Student: The target is bS6, a small ribosomal subunit protein from Clostridioides difficile. The site is a face of its beta sheet and an adjoining loop.

The target sequence: MRNYELVYVVKPNSDEEVREAILNKVKEVVATDGEIVKVDTWGTKKLAYPIAKFTEGFYVLVNFKSAVDVPKEIDRNLKINENVIRHMIVVA

The starting nanobody: QLQLVESGGGLVQAGGSMRLSCAASGSISNYRMGWHRQAPGKQRELVAAIWIELTSYDDSVKGRFTISRDNTKNTVYLQMNSLKVEDTAVYYCARYRGYSSPADYWGQGTQVTVSS

How do they meet?

Tutor: All structures and binding changes here are computed, not measured. Numbering is sequential along each chain. The binder's CDR2, positions 50 to 54, spans the target's sheet and its loop around Y49. N30 in CDR1 touches target R86 and M88, while Y99 and S100 in CDR3 reach target E5. Each round alters the best design so far, the parent.

Student: Does E53->D make this nanobody a weaker binder?

Tutor: Yes, it is predicted to be weaker. Binder E53 makes a salt bridge with target R86, pairs backbones with A48 and rests against Y49 and I51. Aspartate keeps the charge but is one carbon shorter, so it may struggle to serve all those partners. Its pose is too uncertain to confirm that.

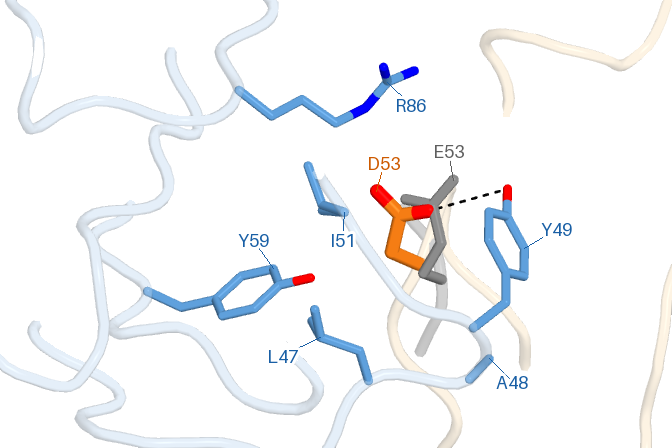
E53->D near target A48, Y49 and R86, with the old side chain gray, the new one orange and target residues blue. Here and below, any dashes link polar atoms that lie close in one sampled model; the text goes by what most predictions agree on, which may be fewer bonds.

Student: What happens to binding with Y99->R?

Tutor: It is predicted to deteriorate. Binder Y99 lies against target W42 and hydrogen-bonds to E5 through its backbone. The variant has no reliable placement, but a flexible, charged chain may be a poor substitute for an aromatic ring here.

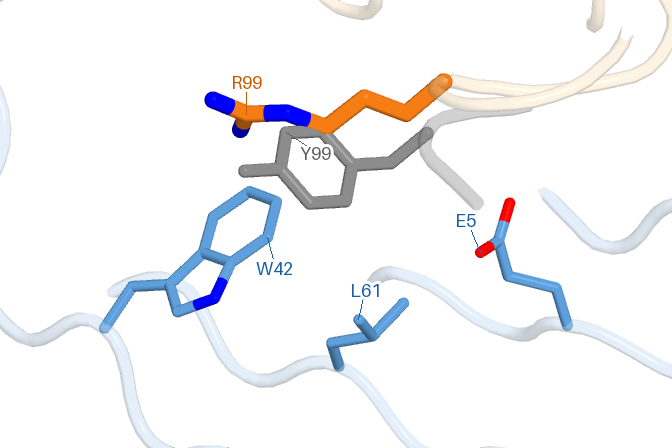
Y99->R beside target E5, W42 and L61.

Student: Where does L54->V land relative to the parent?

Tutor: Below it in predicted binding. Binder L54 nestles against target K45 and Y59. Valine is shorter and branches closer to the backbone, which could spoil that fit, though its contacts are unresolved.

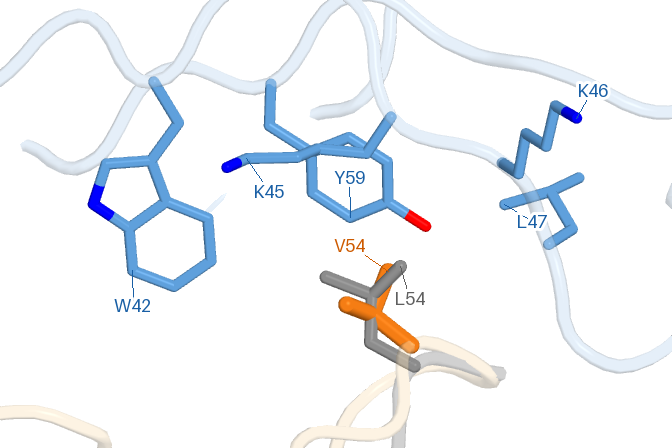
L54->V beside target W42, K45 and Y59.

Student: Does L54->I weaken binding?

Tutor: Yes, according to the prediction. Isoleucine matches leucine in size, so the fit against target K45 and Y59 may depend on where the chain branches. Without a dependable pose, that remains an inference.

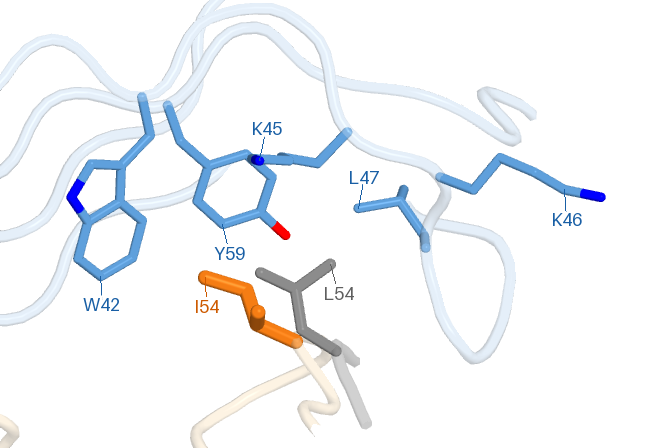
L54->I with target W42, K45 and Y59.

Student: What happens when the binder carries E53->K?

Tutor: Predicted binding deteriorates sharply. The variant cannot be placed with confidence, but lysine would put a positive charge where glutamate pairs with target R86, plausibly turning attraction into repulsion.

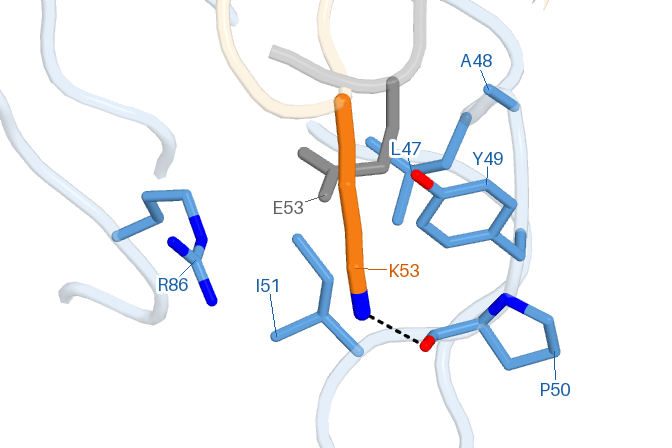
E53->K near target A48, I51 and R86.

Student: Where does Y99->K land?

Tutor: Far below the parent, as modelled. Its contacts are uncertain, but lysine, like arginine, has no ring to lay against target W42. A positive charge near target E5 apparently does not compensate.

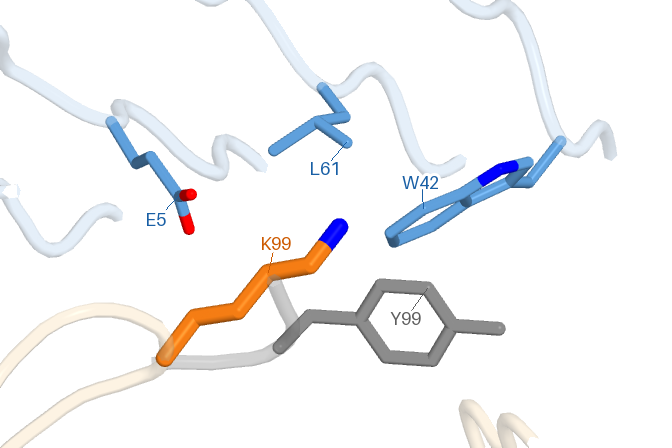
Y99->K beside target E5, W42 and L61.

Student: Does I50->F make a weaker binder?

Tutor: No, a much stronger one is predicted, and it becomes the parent. Both side chains touch target Y49, but phenylalanine offers a broad aromatic surface that probably suits the tyrosine ring better. The gain comes even though binder R97 loses contact with target V90.

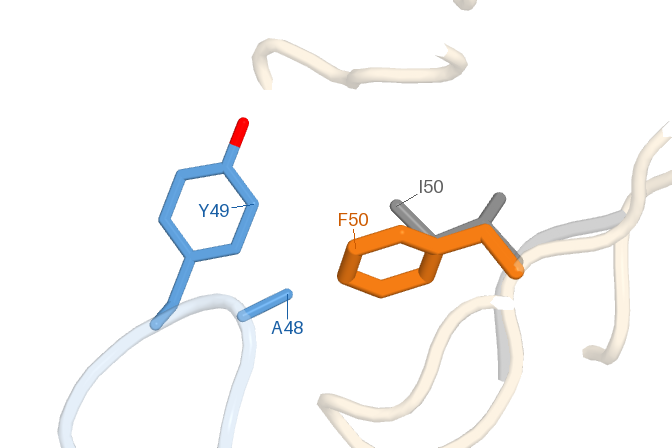
I50->F next to target A48 and Y49.

Student: What happens to binding with W51->H?

Tutor: It is predicted to improve, and the change is carried forward. Tryptophan touches target V7, W42 and M88, while histidine keeps only M88. Meanwhile, binder Y99 gains packing against target E5, V7 and L61, suggesting that the smaller ring lets it settle onto the sheet. Two hydrogen bonds disappear: binder N30 to target R86, and the backbone of binder R69 to target Y49.

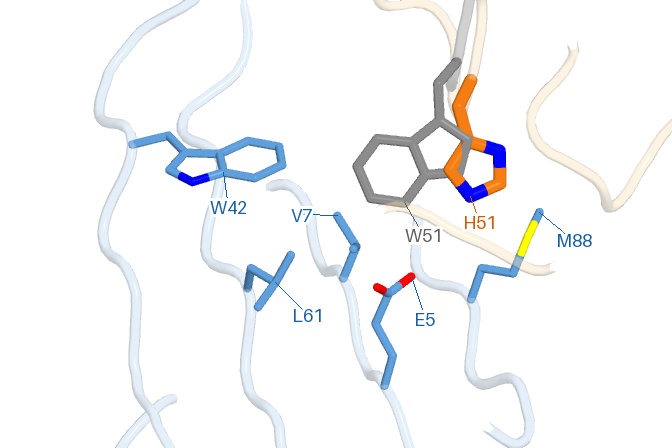
W51->H among target V7, W42, L61 and M88.

Student: Where does N30->R land relative to this parent?

Tutor: Above it in predicted binding, so R30 joins F50 and H51 in the parent. Both asparagine and arginine contact target M88. The longer chain may cover methionine better, but the contacts alone do not explain the gain.

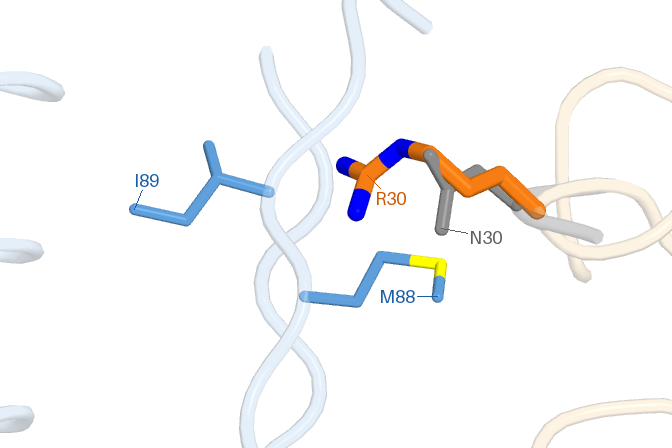
N30->R beside target M88 and I89.

Student: Does L54->I weaken binding in this background?

Tutor: Yes, the predicted loss is large. Leucine and isoleucine both touch target W42, K45 and Y59, so no missing partner accounts for it. Branching next to the backbone, shared with valine, may make the packing less comfortable.

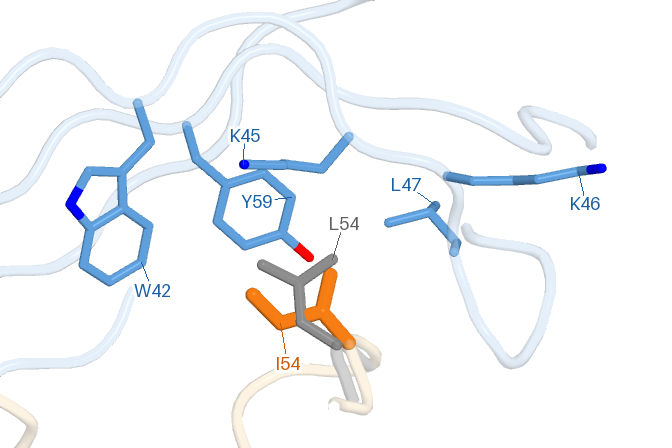
L54->I near target W42, K45 and Y59.

Student: What happens with E53->D on this parent?

Tutor: Binding is expected to deteriorate. Aspartate retains the backbone bond with target A48, the packing against I51 and the salt bridge with R86. Binder R30 even gains a hydrogen bond to the backbone of target I89. The contacts leave the loss unexplained, though the shorter acid may bridge with poorer geometry.

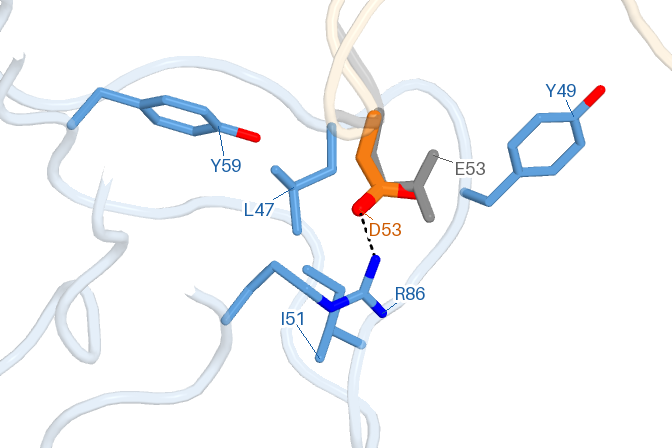
E53->D near target Y49, I51 and R86.

Student: Where does S100->H land?

Tutor: Far below the parent in the prediction. Binder S100 hydrogen-bonds to target E5 and N63, and its backbone also bonds to E5. Histidine trades these for a hydrogen bond to target D40 and contact with L61, while binder I52 gains packing against target R86. The ring is probably too bulky for serine's close polar network.

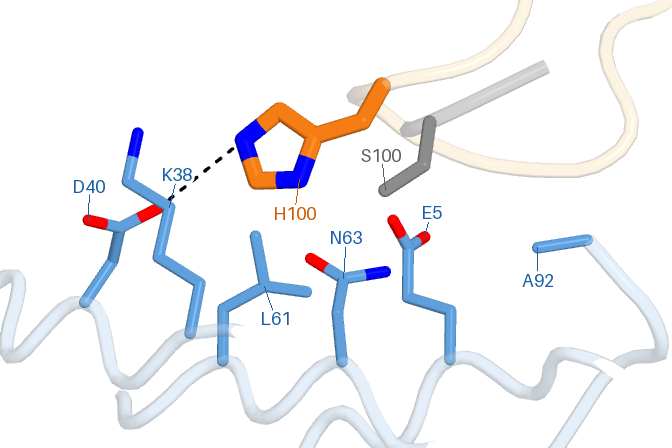
S100->H among target E5, D40, L61 and N63.

Student: Does S100->D make a weaker binder?

Tutor: Yes, a far weaker one is predicted. No trustworthy pose emerges, but aspartate would bring a negative charge to where serine bonds with acidic target E5. It also lacks serine's hydroxyl to donate a hydrogen bond.

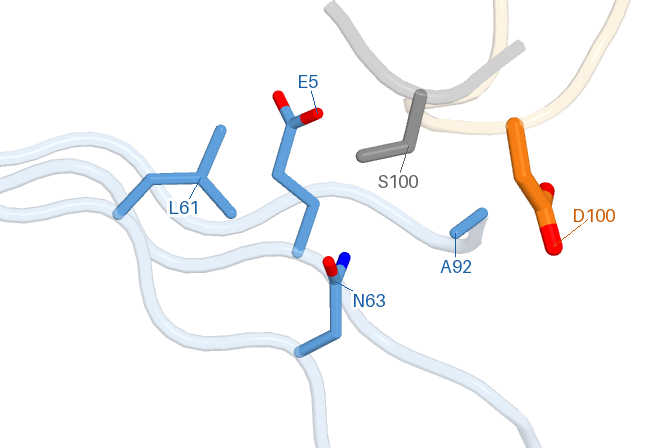
S100->D laid onto the parent's pose, near target E5, L61 and N63.

Student: What happens to binding with S100->N?

Tutor: Computed binding falls steeply. Asparagine keeps the backbone bond to target E5 and a bond to N63, but loses the side-chain bond to E5. Binder I52 also loses packing against target Y59, while binder R97 picks up target A92. Polarity alone seems insufficient, and serine's small hydroxyl probably matters.

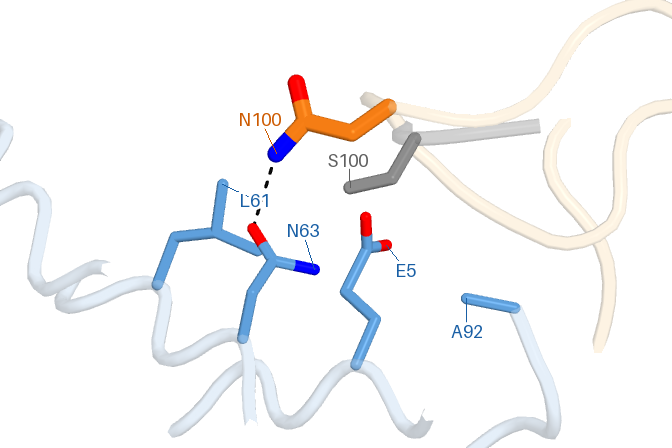
S100->N beside target E5, N63 and A92.

Student: Where does Y99->I land?

Tutor: Far below the parent in modelled binding. Binder Y99 now lies against target E5, V7, W42 and L61. Isoleucine keeps only the W42 contact and the backbone bond to E5, so it probably covers too little of the sheet. Added contact between binder I52 and target R86 does not make up for it.

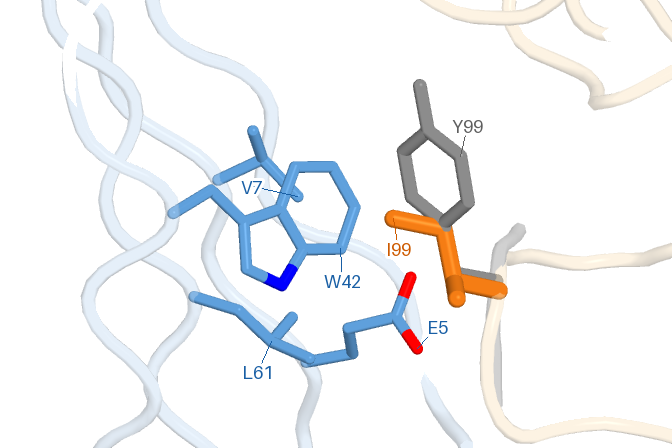
Y99->I among target E5, V7, W42 and L61.

Student: Does R30->V weaken binding?

Tutor: Yes, greatly, in the prediction. Valine still touches target M88, and binder R97 gains contact with target A92, so the contacts give no clear cause. A short, branched chain may not lie along methionine as arginine can.

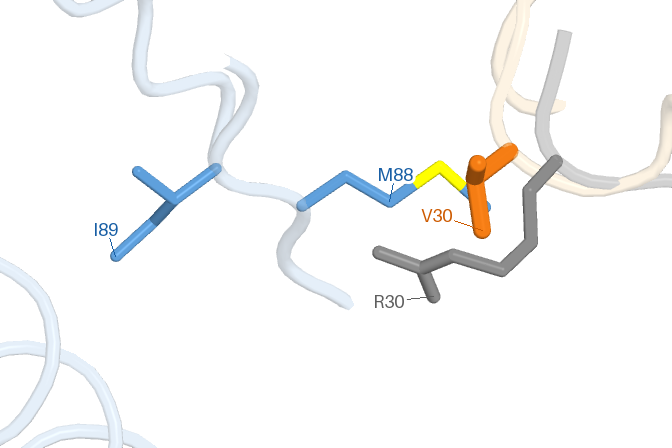
R30->V beside target M88 and I89.

Student: What happens when the binder carries Y99->M?

Tutor: Predicted binding drops sharply. Methionine holds on to target W42 and the backbone bond to E5, but gives up packing against E5, V7 and L61. Binder S100 also loses its bond to target N63, although binder R30 gains one to the backbone of target I89. A flexible hydrophobic chain apparently cannot replace the broad ring.

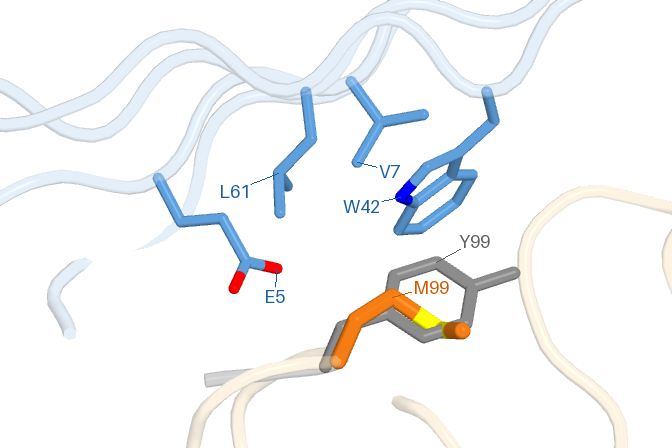
Y99->M among target E5, V7, W42 and L61.

Student: Which design is best overall?

Tutor: N30->R + I50->F + W51->H, which is predicted to bind far better than the start and has a confidently modelled interface.

Its sequence: QLQLVESGGGLVQAGGSMRLSCAASGSISRYRMGWHRQAPGKQRELVAAFHIELTSYDDSVKGRFTISRDNTKNTVYLQMNSLKVEDTAVYYCARYRGYSSPADYWGQGTQVTVSS

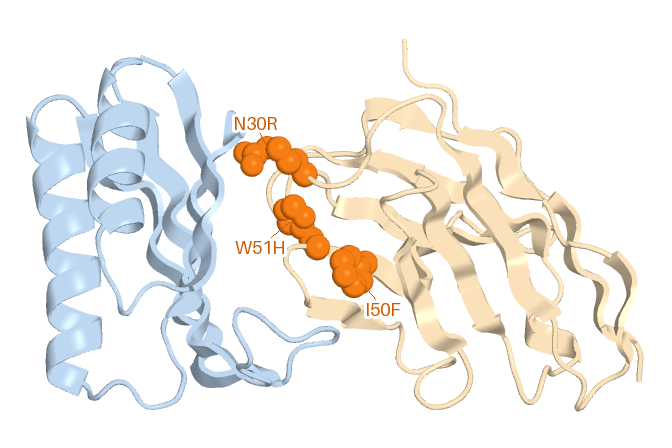
The whole complex, with the target pale blue, the binder pale orange and the side chains of N30->R + I50->F + W51->H as orange spheres.

Student: What does this target want from a binder?

Tutor: The predictions favor aromatic rings at two binder positions: phenylalanine at 50 against target Y49, and tyrosine at 99 across target V7, W42 and L61. Histidine is preferred to tryptophan at 51, perhaps because it leaves that tyrosine room. Leucine suits 54, against target W42, K45 and Y59, and arginine suits 30, beside target M88. Binder I52 contacts target V7, Y59 and M88, though no alternative is tested.

At the polar positions, they favor glutamate at 53 for target R86, and serine at 100 for target E5 and N63. They disfavor a shorter acid or a positive charge at 53, larger residues at 100, valine or isoleucine at 54, valine at 30, and basic or nonaromatic hydrophobic chains at 99.